# Substitutions in a minibinder against YvfG

The surface that this binder covers on YvfG, a protein from Sporolactobacillaceae, is built from helices. It presents aliphatic and aromatic side chains alongside charged ones, most of them basic.

Target sequence: MNTDIFSVDYFKEALRIHIEKNKDAVKPIHAANSYYRSIVASVIYDTRHKKMDLILRLRNLDQAYNEIKAEIREKASSGQ

Starting minibinder, 67 residues: MSLVELIKIMLKRYFDDDYEEILEDLEEFESEPNSREFKSDKEYLEFVAKSVDKIFDKGDKLYEEDE

Folding the sequences together gives this model.
Amino acid sequence: MNTDIFSVDYFKEALRIHIEKNKDAVKPIHAANSYYRSIVASVIYDTRHKKMDLILRLRNLDQAYNEIKAEIREKASSGQ
Amino acid sequence: MSLVELIKIMLKRYFDDDYEEILEDLEEFESEPNSREFKSDKEYLEFVAKSVDKIFDKGDKLYEEDE
Repeated sequence: MNTDIFSVDYFKEALRIHIEKNKDAVKPIHAANSYYRSIVASVIYDTRHKKMDLILRLRNLDQAYNEIKAEIREKASSGQ
Repeated sequence: MSLVELIKIMLKRYFDDDYEEILEDLEEFESEPNSREFKSDKEYLEFVAKSVDKIFDKGDKLYEEDE
């Protein structure tokens, strides 16, 4: 079920899209940070969901973010 | 695990070594907010969201100085 719209895989793909979209303006890590901040705020402000749903979404976002950070570090190491 | 506890873990991971410096001026996450101060879950979540926004704003100012 990791292909659901609030899954780790969903957030990873969203992060990759955001990084690519902004690659000419900001470094990948800064684009990832900007997305992360906006989604954390958006999830918390969406009071139409129960706290357990918010917790699950935030845990999935956080896992996705840290996996993308690792990809960025690996790419930087191999390129330099 | 409470929402605030999860958010603290996420912020520690996000800011890494800078976490304690950034929270030094922001007392709202030195201890979990007392739930009796909020009349509803909505007010609690709004407080949490505003606190997170302030923390990220502090981090942005810190990183702007590193440019």

The binder meets this surface with helices 1 and 3. Every structure and outcome described here is computed, and none comes from an experiment. Each candidate is made from, and compared with, the parent sequence, meaning the best design so far. Substitutions always refer to the binder.

## E46Y and D57Y

With E46Y and D57Y in helix 3, predicted affinity falls sharply. In the parent sequence, E46 only grazes target Y45, whereas D57 forms a salt bridge with target R37. The candidate cannot be placed reliably. Losing that charge pair is a plausible cause, though neither substitution is tested alone.

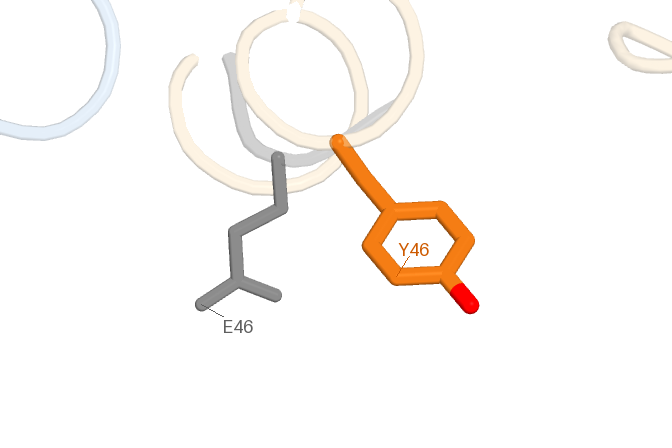
E46Y overlaid on the parent's pose, old side chain gray and new orange, with no target residue (blue in other close-ups) near enough to draw. Each close-up shows one of several predicted models, with close polar atoms joined by dashes; only those that persist from model to model count as bonds in the text.

## V52Y and F56K

The helix 3 pair V52Y and F56K is computed to be strongly unfavorable. Binder F56 originally rests against target Y36, R37 and V40, while V52 brushes target V40 and I44. No dependable binding arrangement emerges, perhaps because lysine brings charge beside an arginine and tyrosine crowds the interface.

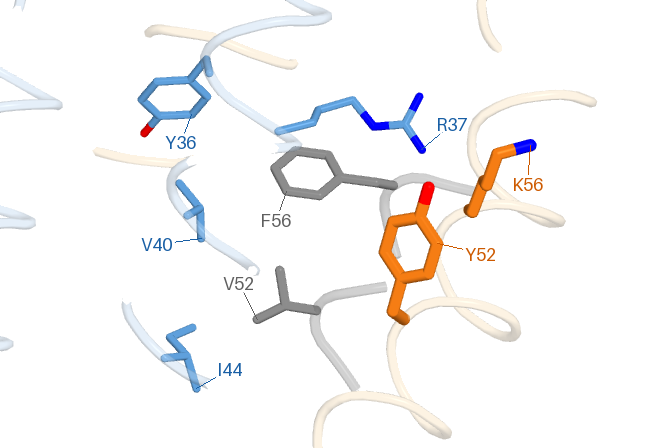
V52Y and F56K overlaid on the parent's pose, with target Y36, R37, V40 and I44.

## R13K and E46D

Predicted affinity falls with R13K and E46D, although both preserve charge. In helix 1, R13 pairs with target D62 and lies against N66, while binder E46 is marginal. The candidate's placement is uncertain. Lysine may lack the reach and hydrogen-bonding geometry of arginine, but E46D could also contribute.

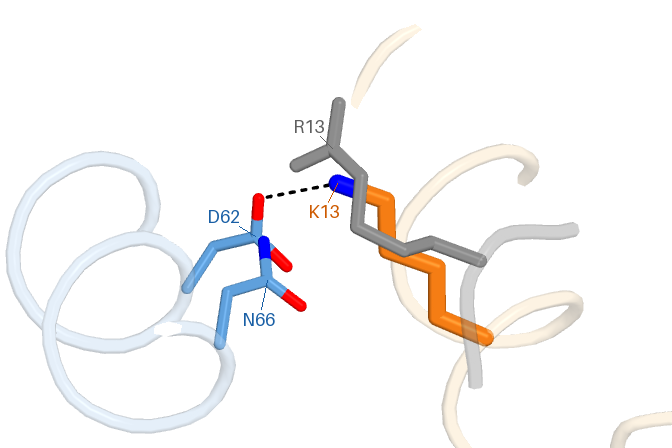
R13K beside target D62 and N66.

## F56E and D60Y

Combining F56E with D60Y makes predicted affinity fall steeply. Helix 3 gives up both its phenyl ring against the target and the salt bridge from D60 to target R37, and the modelled complex is unreliable. Glutamate could in principle pair with that arginine, but apparently does not compensate.

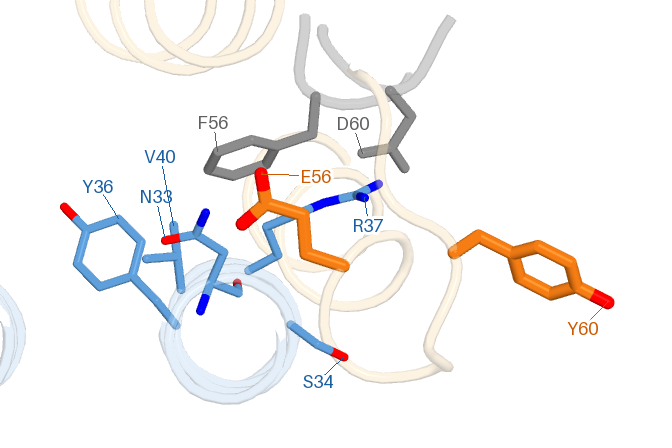
F56E and D60Y overlaid on the parent's pose, with target N33, S34, Y36, R37 and V40.

## Y14V and K42R

Y14V and K42R together are computed to be highly unfavorable. Y14, in helix 1, nestles among target N33, Y36, R37 and Y65, whereas K42, in helix 3, scarcely reaches target T47. The new contacts are uncertain, but valine is probably too small to replace the ring.

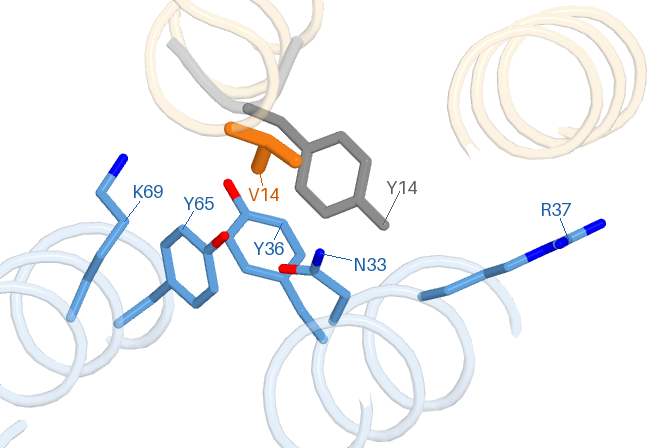
Y14V among target N33, Y36, R37, Y65 and K69.

## I7L and E64A

With I7L and E64A, predicted affinity rises. In helix 1, I7 only skims target I44 and L58, while leucine settles against both, perhaps because it branches farther from the backbone. Position 64 in helix 3 makes no lasting contact in either form.

Elsewhere, binder D16 and D53 gain salt bridges to target K69 and R73's fellow arginine R37, respectively. Binder D41 loses its bridge to target K51, and binder V48 its contact with target I44. This candidate becomes the parent sequence.

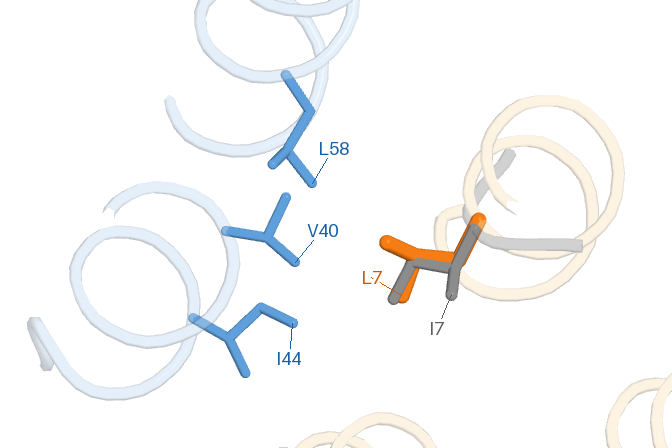
I7L beside target V40, I44 and L58.

## F56E and D60Q

When F56E is paired with D60Q, predicted affinity falls a long way. The ring at 56 and the charge pair between D60 and target R37 again disappear, leaving no trustworthy placement. Glutamine is smaller than tyrosine, so bulk at 60 is unlikely to be the whole explanation for the earlier loss.

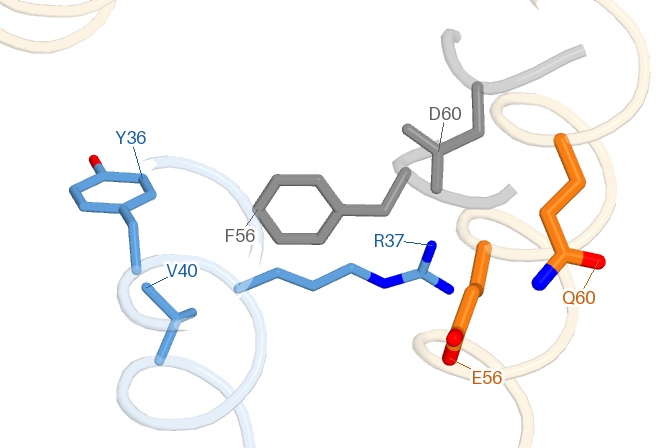
F56E and D60Q overlaid on the parent's pose, with target Y36, R37 and V40.

## Y44T and F56R

The candidate carrying Y44T and F56R is computed to be very unfavorable. Helix 3 loses two rings, including Y44 against target K51, and its position becomes uncertain. Lysine, glutamate and arginine at 56 all accompany large losses, suggesting a need for nonpolar surface, although each comes with another substitution.

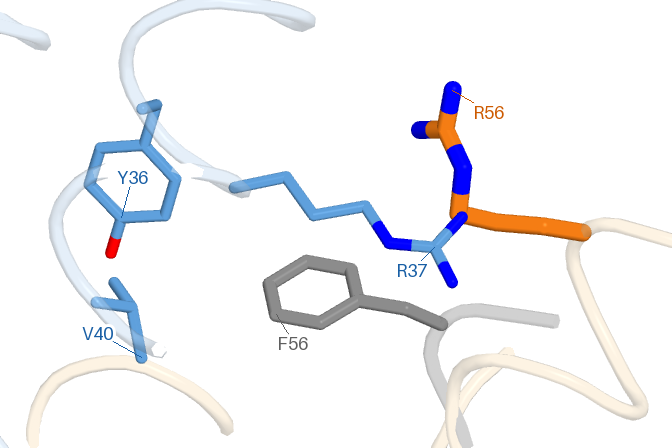
F56R overlaid on the parent's pose, with target Y36, R37 and V40.

## L7A, M10R and K42Y

L7A, M10R and K42Y bring a large fall in predicted affinity. In the parent sequence, M10 of helix 1 lies against target Y36, L58 and D62, L7 meets target I44 and L58, and K42 has no stable partner. The binding arrangement is unresolved, but shrinking one nonpolar side chain and charging its neighbor probably disrupts their shared patch.

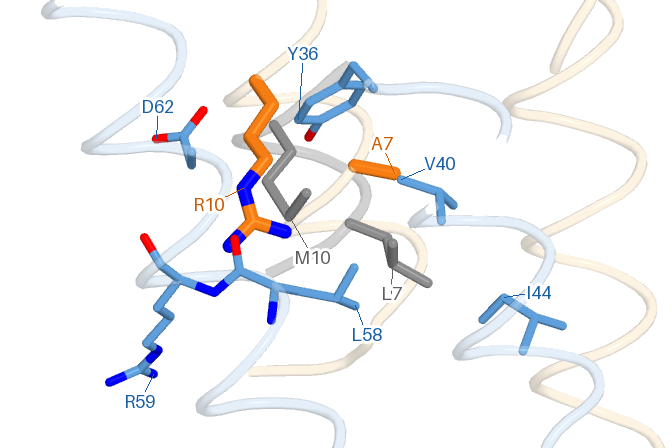
M10R and L7A with target Y36, V40, I44, L58, R59 and D62.

## M10Q and E46D

For M10Q with E46D, predicted affinity falls markedly. Glutamine resembles methionine in size, so its polar amide may be what suits target Y36 and L58 poorly. E46 makes only glancing contact with target Y45, yet with no reliable model of the complex, its share remains open.

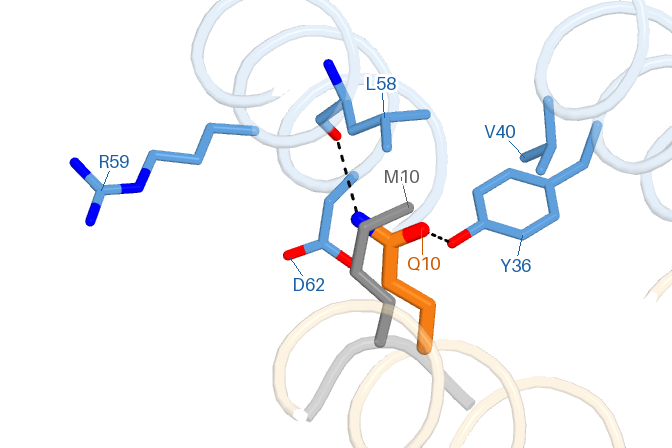
M10Q with target Y36, V40, L58, R59 and D62.

## S2T, Y14F and Y63E

The combination of S2T, Y14F and Y63E is computed to be favorable and becomes the parent sequence. F14 keeps the tyrosine's contacts with target N33, Y36 and Y65, suggesting that the hydroxyl is dispensable. Loop residue 2 still brushes target I55, and position 63 in helix 3 has no persistent partner. These contacts do not explain the gain.

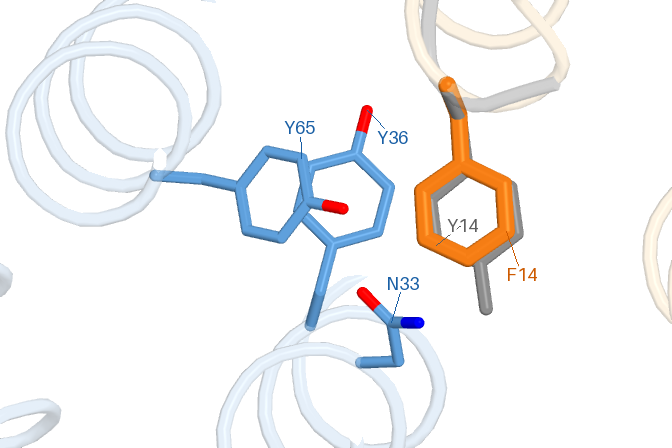
Y14F beside target N33, Y36 and Y65.

## D41E and D60E

D41E and D60E lengthen two acidic side chains in helix 3, and predicted affinity rises. Residue 41 still only grazes target K51, while residue 60 keeps its salt bridge to target R37, possibly with easier reach. Binder D53 gains a backbone hydrogen bond to that arginine, and binder Y44 loses contact with target K51. Both substitutions are carried forward.

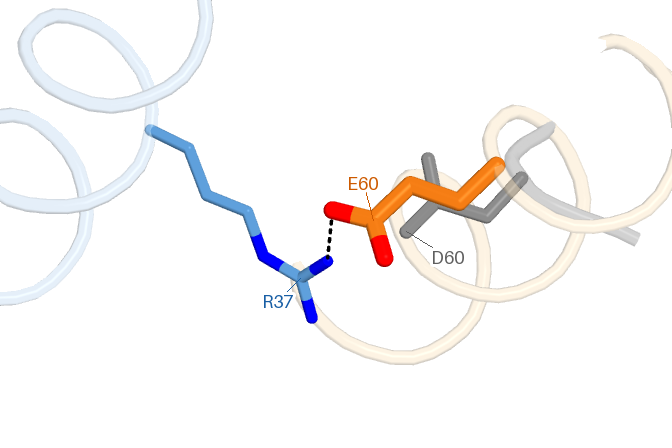
D60E beside target R37.

## D16E and L45K

With D16E and L45K, the computed effect is strongly unfavorable. Loop residue D16 pairs with target K69 and R73 in the parent sequence, and L45 in helix 3 covers target I44 and L54. The candidate has no dependable placement. Since D16E preserves charge, putting lysine against nonpolar side chains seems the likelier cause.

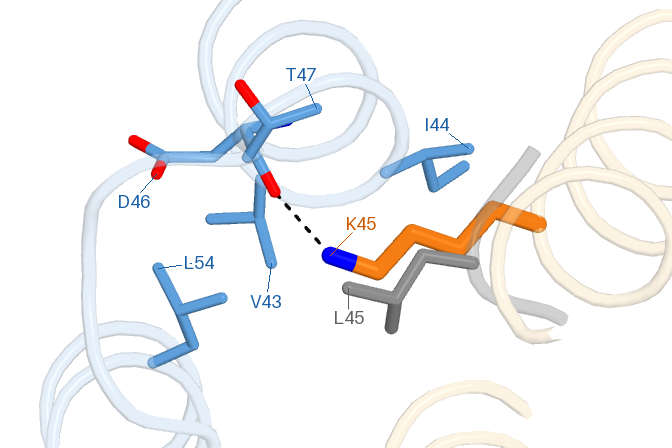
L45K with target V43, I44, D46, T47 and L54.

## E37K and E46R

After the charge reversals E37K, in a loop, and E46R, in helix 3, predicted affinity falls sharply. Neither glutamate holds a steady target contact in the parent sequence, and the candidate's position is uncertain, so direct contacts offer no explanation.

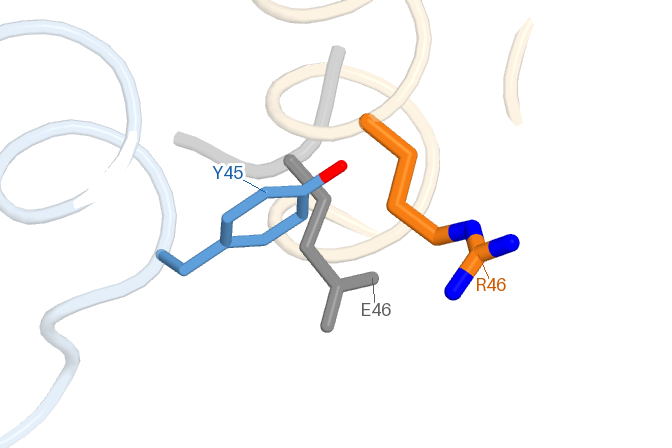
E46R beside target Y45.

## D16G and E43D

D16G and E43D leave predicted affinity essentially unchanged, and the parent sequence stays. Glycine gives up the loop's salt bridges to target K69 and R73, while position 43 in helix 3 has no regular contact before or after. Those bridges may contribute little, as is common for charge pairs exposed to water.

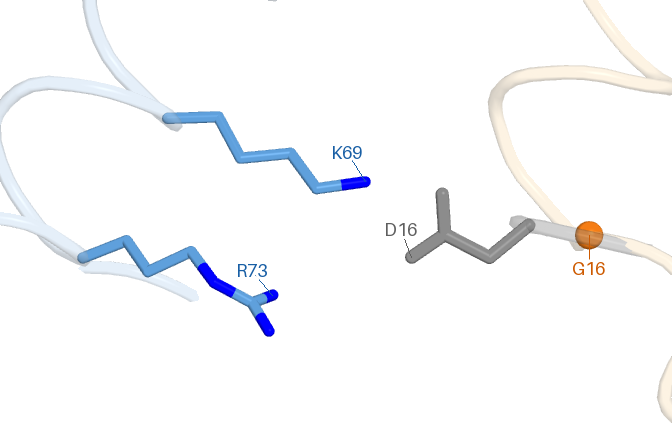
D16G with target K69 and R73.

## L7M and F14Y

With L7M and F14Y, predicted affinity rises, and both substitutions are kept. Residue 7 exchanges its contacts with target I44 and L58 for one with target V40, while the restored tyrosine still meets target N33, Y36 and Y65. Flexible methionine may fit this nonpolar patch better, but its effect is not separated from that of the hydroxyl.

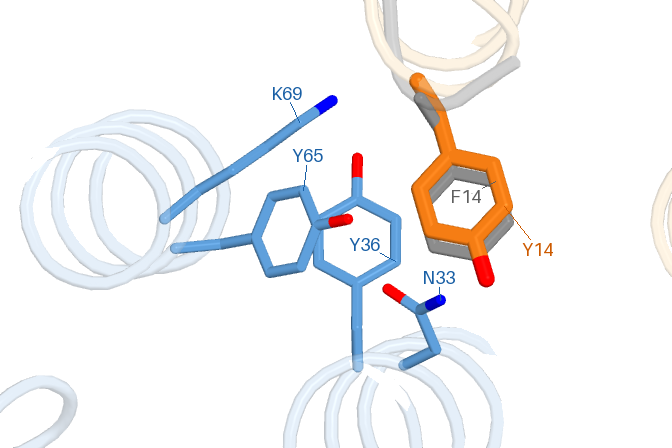
F14Y with target N33, Y36, Y65 and K69.

## The final design: S2T, I7M, D41E, D60E, Y63E and E64A

This last candidate is the best overall, with predicted affinity far above that of the start and a confidently modelled interface.

Final sequence: MTLVELMKIMLKRYFDDDYEEILEDLEEFESEPNSREFKSEKEYLEFVAKSVDKIFDKGEKLEAEDE

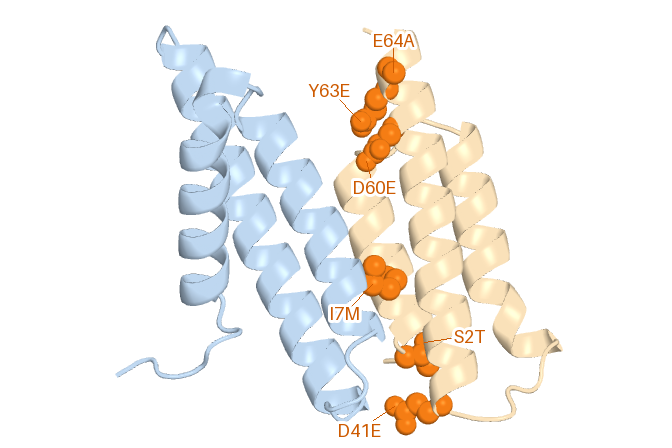
The final complex, with the target pale blue, the binder pale orange and side chains that differ from the start as orange spheres.

## What YvfG wants from a binder

The predictions favor a nonpolar center in which binder L6, M7, M10, L45, A49 and F56 cover target Y36, V40, I44, Y45, I55 and L58. Methionine or leucine appears to suit binder position 7, and an aromatic ring, tyrosine or phenylalanine, suits position 14. Around this center, they favor acidic side chains at binder positions 53, 57 and 60 facing target R37, and arginine at 13 facing target D62. The salt bridges from binder position 16 seem optional.

Because substitutions come in groups, each preference is an inference. The predictions argue most consistently against charge at binder position 56 and polar side chains at 10. They also discourage lysine at 45, a small residue at 14, removal of the acids around target R37, and joint charge reversal at binder positions 37 and 46.